# Editing a nanobody against a Micrococcales acetyltransferase

The target is an acetyltransferase of the isoleucine patch superfamily from Micrococcales.

Target sequence, possibly a single domain: MELDDLLAALNAGETIPAGSSLHKAMHNASQAALRITGDLNSGYHDPAQVRELLSRLIGKPVDETVALFPPFSADFGRNITLEKRVFINSGCRFQDQGGISIGDGCLIGHNAVLATLNHDLAPGRS

Starting nanobody, numbered sequentially along the chain: QVQLQESGGGLVQAGGSLRLSCAASGSISSTAIMGWYRQAPGKQREFVAISVNGDSLYAGSVKGRFTISRDNAKNTVYLQMNSLEPEDTAVYYCNVDNGGVDYWGQGTQVTVSA

This is the structural model for those sequences.
Amino acid sequence: MELDDLLAALNAGETIPAGSSLHKAMHNASQAALRITGDLNSGYHDPAQVRELLSRLIGKPVDETVALFPPFSADFGRNITLEKRVFINSGCRFQDQGGISIGDGCLIGHNAVLATLNHDLAPGRS
Amino acid sequence: QVQLQESGGGLVQAGGSLRLSCAASGSISSTAIMGWYRQAPGKQREFVAISVNGDSLYAGSVKGRFTISRDNAKNTVYLQMNSLEPEDTAVYYCNVDNGGVDYWGQGTQVTVSA
Repeated sequence: MELDDLLAALNAGETIPAGSSLHKAMHNASQAALRITGDLNSGYHDPAQVRELLSRLIGKPVDETVALFPPFSADFGRNITLEKRVFINSGCRFQDQGGISIGDGCLIGHNAVLATLNHDLAPGRS
Repeated sequence: QVQLQESGGGLVQAGGSLRLSCAASGSISSTAIMGWYRQAPGKQREFVAISVNGDSLYAGSVKGRFTISRDNAKNTVYLQMNSLEPEDTAVYYCNVDNGGVDYWGQGTQVTVSA
């Protein structure tokens, strides 16, 4: 409920007032993102474990065709959408408060930084 | 505040089945992630299954044998465990991620004898 309201506000470009319940929800999600990516970036995880951690990070199902090589970081996590056959290489960092959608078959190379993107990334786009 | 209560654990022979339940009290979003983790003696807690937005994800070691299901009206998540093996012996923990805040149950013991 509060997370849904927060996402609506962020996607509408609204300012999140300090001390508000939405600001608290944003802080909680950012702290969750830090905990989840900390786990993802420590030791070895098999592909199913990587997808589970990604799904917890983004709050959405992650298709079995998605792969990601750690390390990976996200400032918020909950405004990321991953389609099918997505591959994210190591060292990527997403700032997703404004929304990031990664389209079908998209391959993201090493050390990419994506910030506040509201449109899909598709295969073959260069 | 969310409180979680697991039930359904016990002792079962290899090849048997058990059904775990986890009832959550308090206000939980329909988009909350609910799931099951387990910890065997001397091992780290490990992912078993999660339910997210009407879909399910499973650890490789349980895929095809375990089924997670969820009743949003009752704020309850279930784990149907079939074809149990001694390696499934562990304390099973319920987890709820409600808006980025994690809640954990006390755990329920599952013991699978040869």

The structures and binding changes described here are all predictions of a computational model, not measurements.

## Step 1: D97S

The CDR3 edit D97S is predicted to weaken binding. The nanobody's Asp97 forms a salt bridge with target Arg78, whereas the shorter, neutral serine only grazes that arginine. Losing the charge pair probably explains the cost, and the starting design is retained.

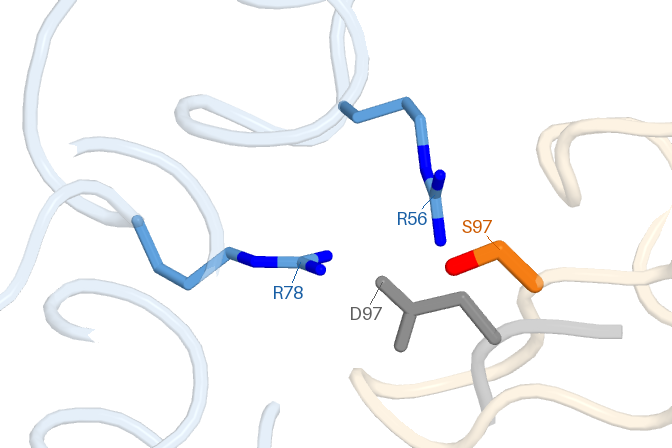
D97S is shown near target Arg56 and Arg78, with the old side chain gray, the new one orange and target residues blue. Dashes in these pictures mark polar contacts in a single prediction; some don't hold up in repeat predictions, and the text doesn't count them.

## Step 2: D55K

With D55K in CDR2, the nanobody is more likely to bind, by the model. Aspartate and lysine both rest against target Pro61, and the nanobody's Phe47 gains a contact with target Ala48. Lysine's longer hydrocarbon stem may suit the proline ring, or its charge may suit the nearby acidic target residues. The edit is carried forward.

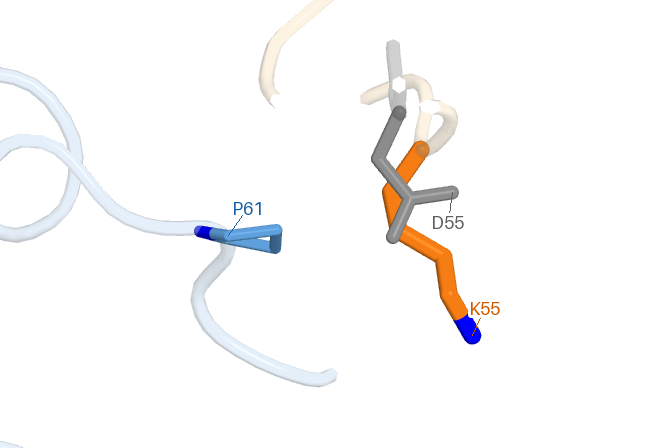
D55K is shown beside target Pro61.

## Step 3: V52N

V52N, also in CDR2, is computed to be strongly unfavorable. Asparagine lies against target Lys60 and Pro61 just as valine does, so the contact partners alone do not explain the drop. A polar amide is plausibly a poor match for the proline ring and lysine stem. Val52 stays.

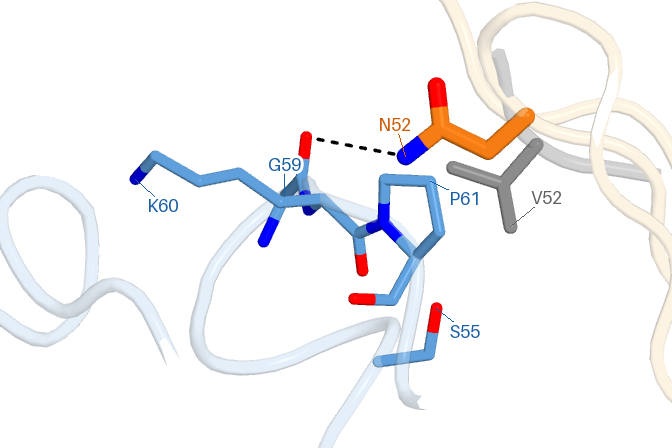
V52N is drawn with target Ser55, Gly59, Lys60 and Pro61.

## Step 4: L57Q+G100L

The pair L57Q+G100L comes out ahead in the prediction. In CDR2, Leu57 leans on target Arg51, while Gln57 instead hydrogen-bonds to target Ser55 and the backbone of Val62. In CDR3, Gly100 only skims target Ala32, Arg35 and Arg78, whereas Leu100 packs against Asn28 and Ala29 on a target helix.

Either the new hydrogen bonds or the added nonpolar surface could help, and this step cannot separate them. Both edits join D55K in the best design so far.

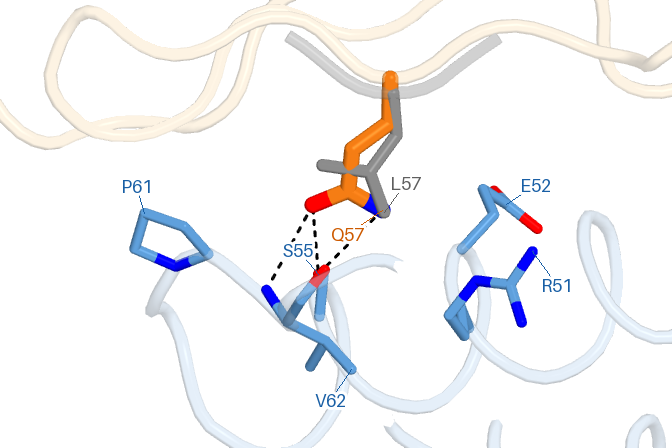
L57Q is shown among target Arg51, Glu52, Ser55, Pro61 and Val62.

## Step 5: I50F

I50F is predicted to weaken binding greatly. In CDR2, Ile50 sits against target Glu52, but phenylalanine meets target Ser55, Lys60 and Pro61 instead. The nanobody's Ile33, Tyr37 and Phe47 lose their packing against target Arg56, Glu52 and Ala48, respectively, while its Ser29 and Thr31 gain hydrogen bonds to target Asp4. The bulky ring appears to shift the nanobody out of its seat on the Glu52 helix, and the edit is dropped.

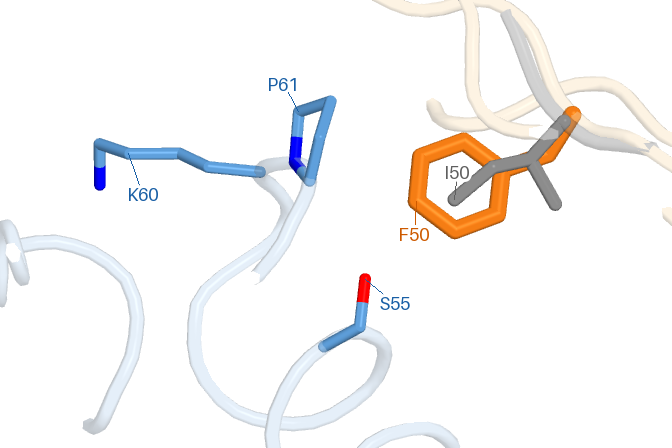
I50F is shown with target Ser55, Lys60 and Pro61, the old binder laid onto the new pose.

## Step 6: Y58I+L100M

Y58I+L100M falls far behind in the prediction. In CDR2, Tyr58 brushes target Ala48, whereas isoleucine finds no lasting partner. Met100 keeps leucine's contacts with target Asn28 and Ala29 and extends to Glu2 and Ala25.

The nanobody's Ser29 and Thr31 again bond to target Asp4, but its Phe47, Ile50 and Asn53 lose their packing against target Ala48, Glu52 and Pro61. These losses may outweigh the gains, although neither edit can be singled out. Neither is kept.

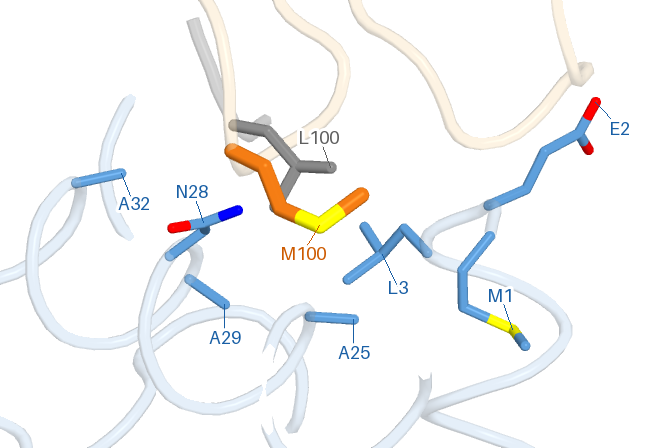
L100M is drawn with target residues including Glu2, Ala25, Asn28 and Ala29.

## Step 7: V52R

By the model, V52R makes the nanobody much less likely to bind. Valine fits against target Lys60 and Pro61, but the arginine cannot be placed reliably, so its contacts offer no explanation. A long, charged side chain may simply be unsuited to a spot that accepts a compact, nonpolar one. Valine is retained.

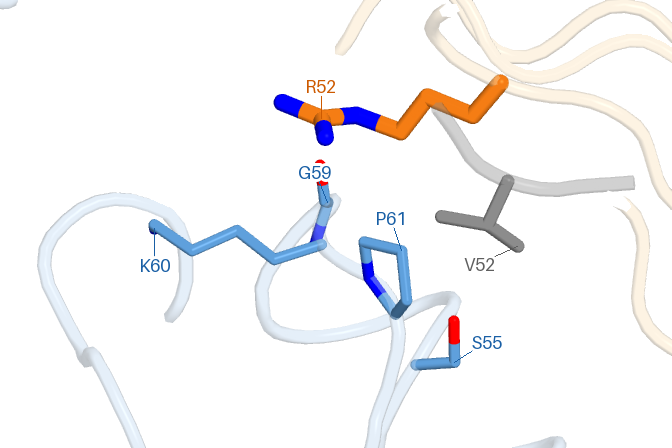
V52R is shown near target Ser55, Gly59, Lys60 and Pro61.

## Step 8: V52Q+L100F

Together, V52Q+L100F are computed to be highly unfavorable. Gln52 preserves the packing against target Lys60 and Pro61 and adds a hydrogen bond to the backbone of Gly59. Phe100 still touches target Ala29 but exchanges Asn28 for Glu2 and Leu3. The result fits a penalty for polarity at nanobody position 52, though the phenylalanine may contribute. Both edits are discarded.

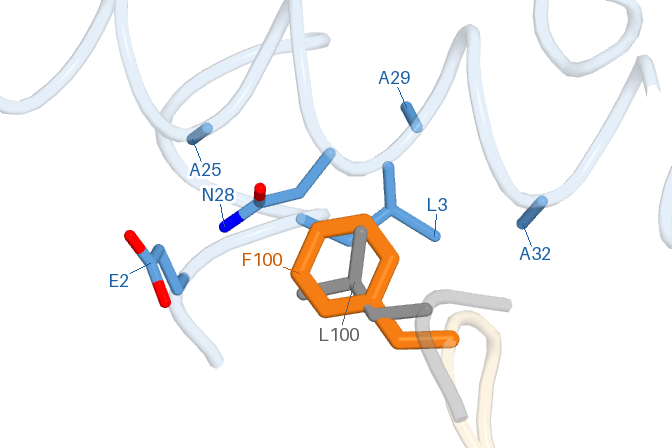
L100F appears with target residues including Glu2, Leu3, Asn28 and Ala29.

## Step 9: Q57V

Q57V is predicted to weaken binding sharply. Valine's side chain cannot reproduce the glutamine's hydrogen bonds to target Ser55 and the Val62 backbone, and it makes no stable contact of its own. The nanobody's Phe47 also parts from target Ala48. This single edit suggests that reach and hydrogen bonding matter at position 57, where glutamine stays.

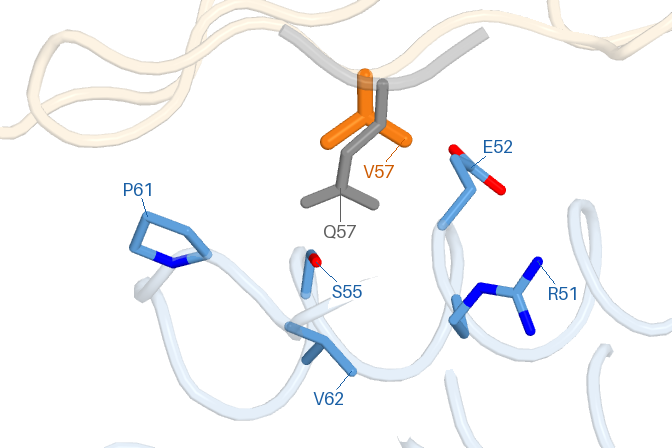
Q57V is drawn among target Arg51, Glu52, Ser55, Pro61 and Val62.

## Step 10: I50V+K55R

The prediction puts I50V+K55R far behind the best design so far. Val50 still contacts target Glu52, and Arg55 keeps lysine's contact with target Pro61 while adding a salt bridge to target Asp63. These contacts do not account for the loss. The smaller valine may fit more loosely, or arginine may be harder to accommodate, and the pair is set aside.

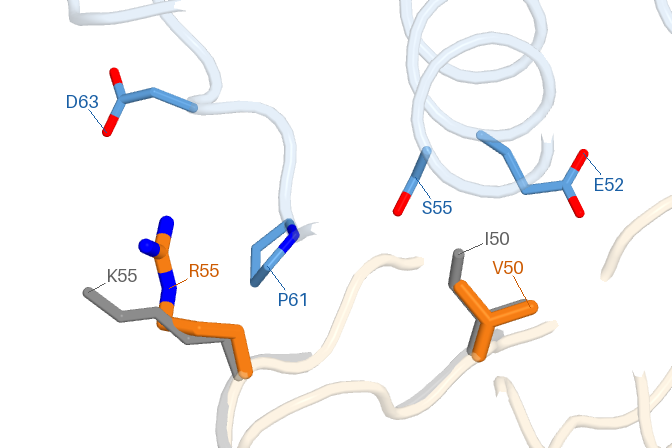
I50V and K55R are shown with target Glu52, Ser55, Pro61 and Asp63.

## Step 11: V52I+G99R

V52I+G99R leaves predicted binding about the same. Ile52 covers target Lys60 and Pro61 as valine does and also reaches Gly59, consistent with a preference for nonpolar side chains here. In CDR3, Gly99 lightly touches target Leu3, Ala32 and Arg78, while Arg99 has no persistent contact.

The nanobody's Leu100 trades target Asn28 for Leu3 and Arg78. Its Asp97, which by now pairs with target Arg56, loses that salt bridge. Gains and losses may cancel, and neither edit is adopted.

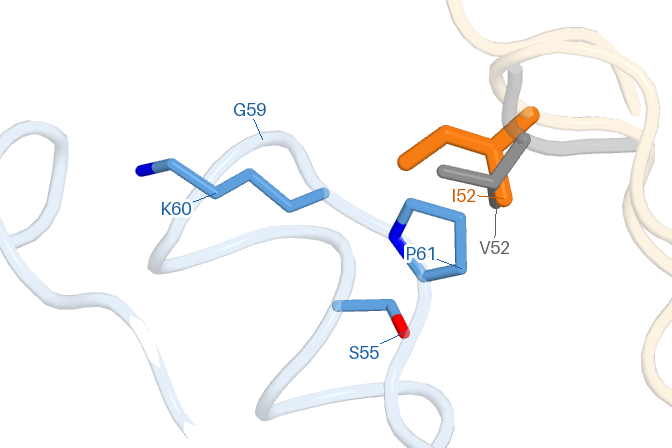
V52I appears beside target Ser55, Gly59, Lys60 and Pro61.

## Step 12: N53R+S56G

The CDR2 pair N53R+S56G is predicted to strengthen binding. Arg53 retains asparagine's packing against target Pro61 and adds a hydrogen bond to the backbone of target Gly59. Nanobody position 56 makes no sustained contact as either serine or glycine.

Arginine's length and hydrogen-bond donors suit an exposed loop backbone, but glycine could also help by letting CDR2 bend more freely. The gain therefore belongs to the pair, and both enter the best design so far.

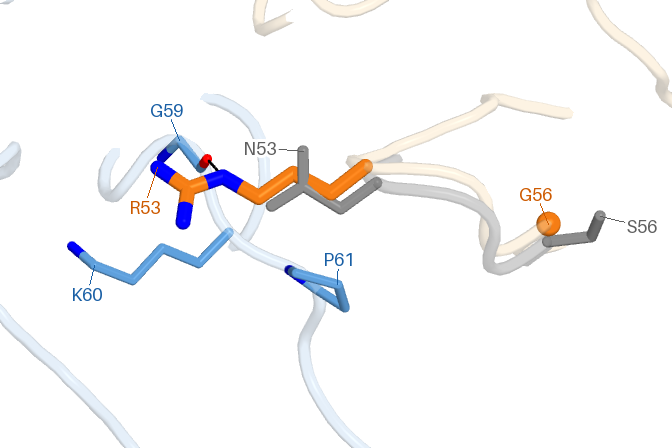
N53R and S56G are drawn with target Gly59, Lys60 and Pro61.

## Step 13: I33P+G99R

With I33P+G99R, the nanobody is far less likely to bind, by the model. In CDR1, Ile33 rests on target Arg56, a contact that proline gives up. Arg99 merely grazes target Met1, in place of glycine's faint contacts with Leu3, Ala29, Ala32 and Arg78. The nanobody's Asp97 loses its bridge to target Arg56, although Ile50 now reaches that arginine and Leu100 reaches target Ala32.

G99R is tolerated alongside V52I, which casts suspicion on the proline and its constrained backbone without isolating it. Both edits are dropped.

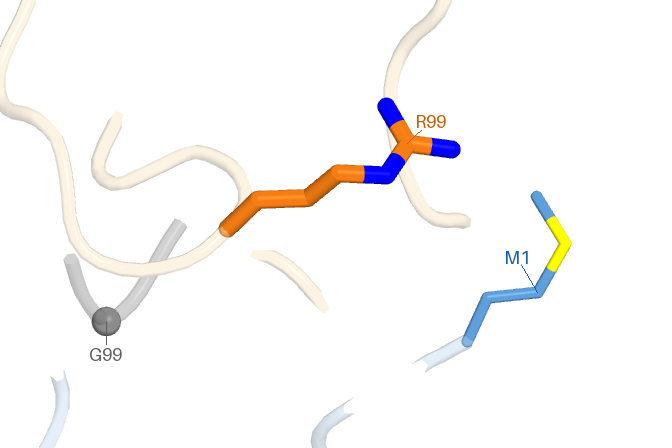
G99R is shown near target Met1, with the old binder superimposed on the new pose.

## Step 14: N95Q+L100Y

N95Q+L100Y is computed to be roughly neutral. In CDR3, Asn95 has no regular target partner, and glutamine only just reaches target Arg56. Tyr100 keeps leucine's packing against target Leu3, Asn28 and Ala29, hydrogen-bonds to the Leu3 backbone, and bonds through its own backbone to target Arg35. The added bonds may only repay the cost of removing polar groups from water. The best design so far is unchanged.

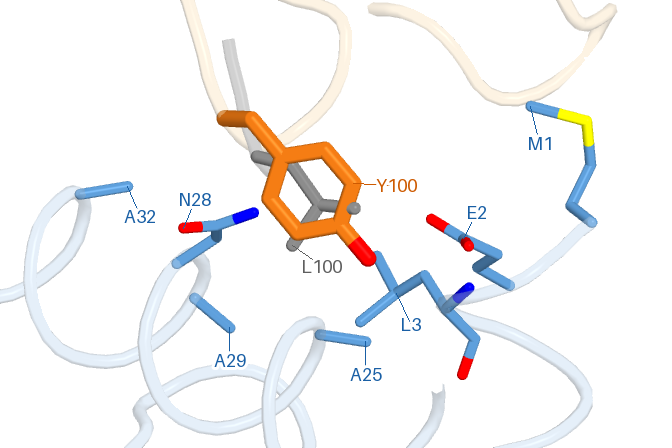
L100Y is drawn with target residues including Leu3, Asn28 and Ala29.

## Step 15: G99D

G99D comes out about level in the prediction. Glycine's glancing contacts with target Leu3, Ala29, Ala32 and Arg78 give way to a marginal one with Met1. The nanobody's Leu100 gains target Ala32 and Arg78 but loses Asn28, and its Asp97 no longer pairs with target Arg56. A side chain at position 99 seems to rearrange CDR3 without net benefit, so glycine remains.

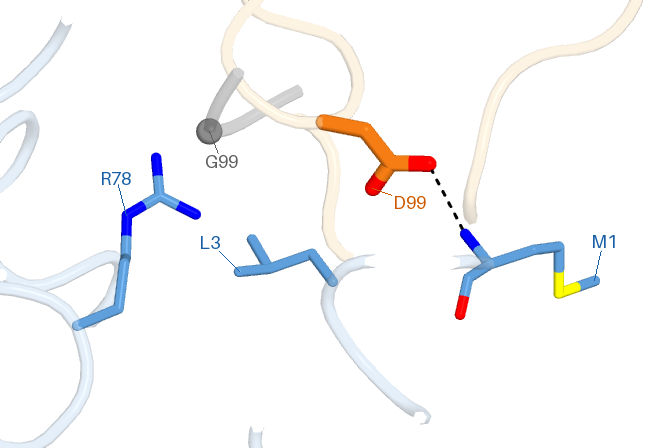
G99D appears with target Met1, Leu3 and Arg78.

## Step 16: I50R+Q57Y

I50R+Q57Y is computed to be unfavorable. Arg50 replaces isoleucine's packing against target Glu52 with a salt bridge, but also presses against the like-charged target Arg56. Tyr57 preserves glutamine's hydrogen bonds to target Ser55 and the Val62 backbone and adds packing against Glu52 and Ser55.

Elsewhere, the nanobody's Ser29, Val52 and Arg53 gain contacts with target Asp4, Gly59 and Lys60, respectively. However, its Tyr37 loses both its hydrogen bond and its packing with target Glu52, and its Lys63 loses a salt bridge to target Glu64. Charge repulsion and these framework losses plausibly outweigh the gains, and the pair is not kept.

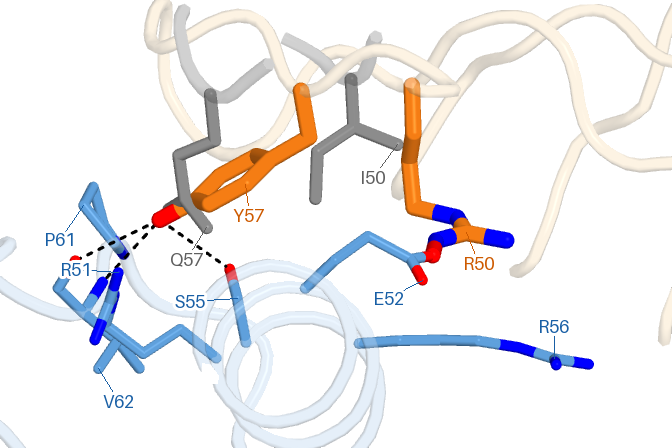
I50R and Q57Y are shown among target Arg51, Glu52, Ser55, Arg56, Pro61 and Val62.

## The final design: N53R+D55K+S56G+L57Q+G100L

The best design overall is the one from step 12, which also carries the edits of steps 2 and 4. It comes out far ahead of the starting nanobody in the prediction, and its interface is modelled with confidence.

Final sequence: QVQLQESGGGLVQAGGSLRLSCAASGSISSTAIMGWYRQAPGKQREFVAISVRGKGQYAGSVKGRFTISRDNAKNTVYLQMNSLEPEDTAVYYCNVDNGLVDYWGQGTQVTVSA

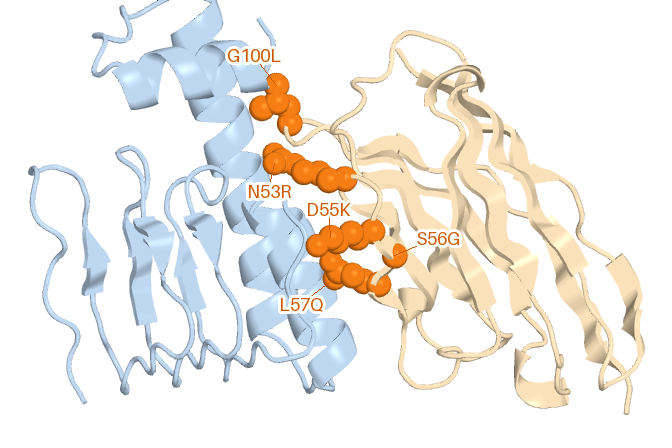
The final complex is shown with the target pale blue, the nanobody pale orange and the side chains that differ from the start as orange spheres.

## What this target wants from a binder

Along the target helix bearing Ala48, Glu52 and Arg56, the predictions favor aliphatic side chains at nanobody Ile33 and Ile50, and framework aromatics at Phe47 and the hydrogen-bonding Tyr37. Aspartate is preferred to serine at position 97, near target Arg56 and Arg78, although some variants lose the Arg56 bridge without a net cost.

At the target loop from Gly59 to Glu64, they favor a compact, nonpolar side chain at nanobody position 52, lysine over aspartate at 55, and Arg53 together with Gly56. Position 57 suits a residue such as glutamine that can hydrogen-bond to target Ser55 and the Val62 backbone, while framework Lys63 pairs with target Glu64. Leu100, introduced together with Gln57, covers target Leu3, Asn28 and Ala29.

The predictions disfavor polar or charged residues at nanobody position 52, phenylalanine at 50 and valine at 57. Proline at 33 and valine or arginine at 50 are suspect, though seen only in paired edits, and charge at 99 brings no evident benefit. Above all, the predictions favor preserving the packing along the target's Glu52 helix over adding contacts at its expense.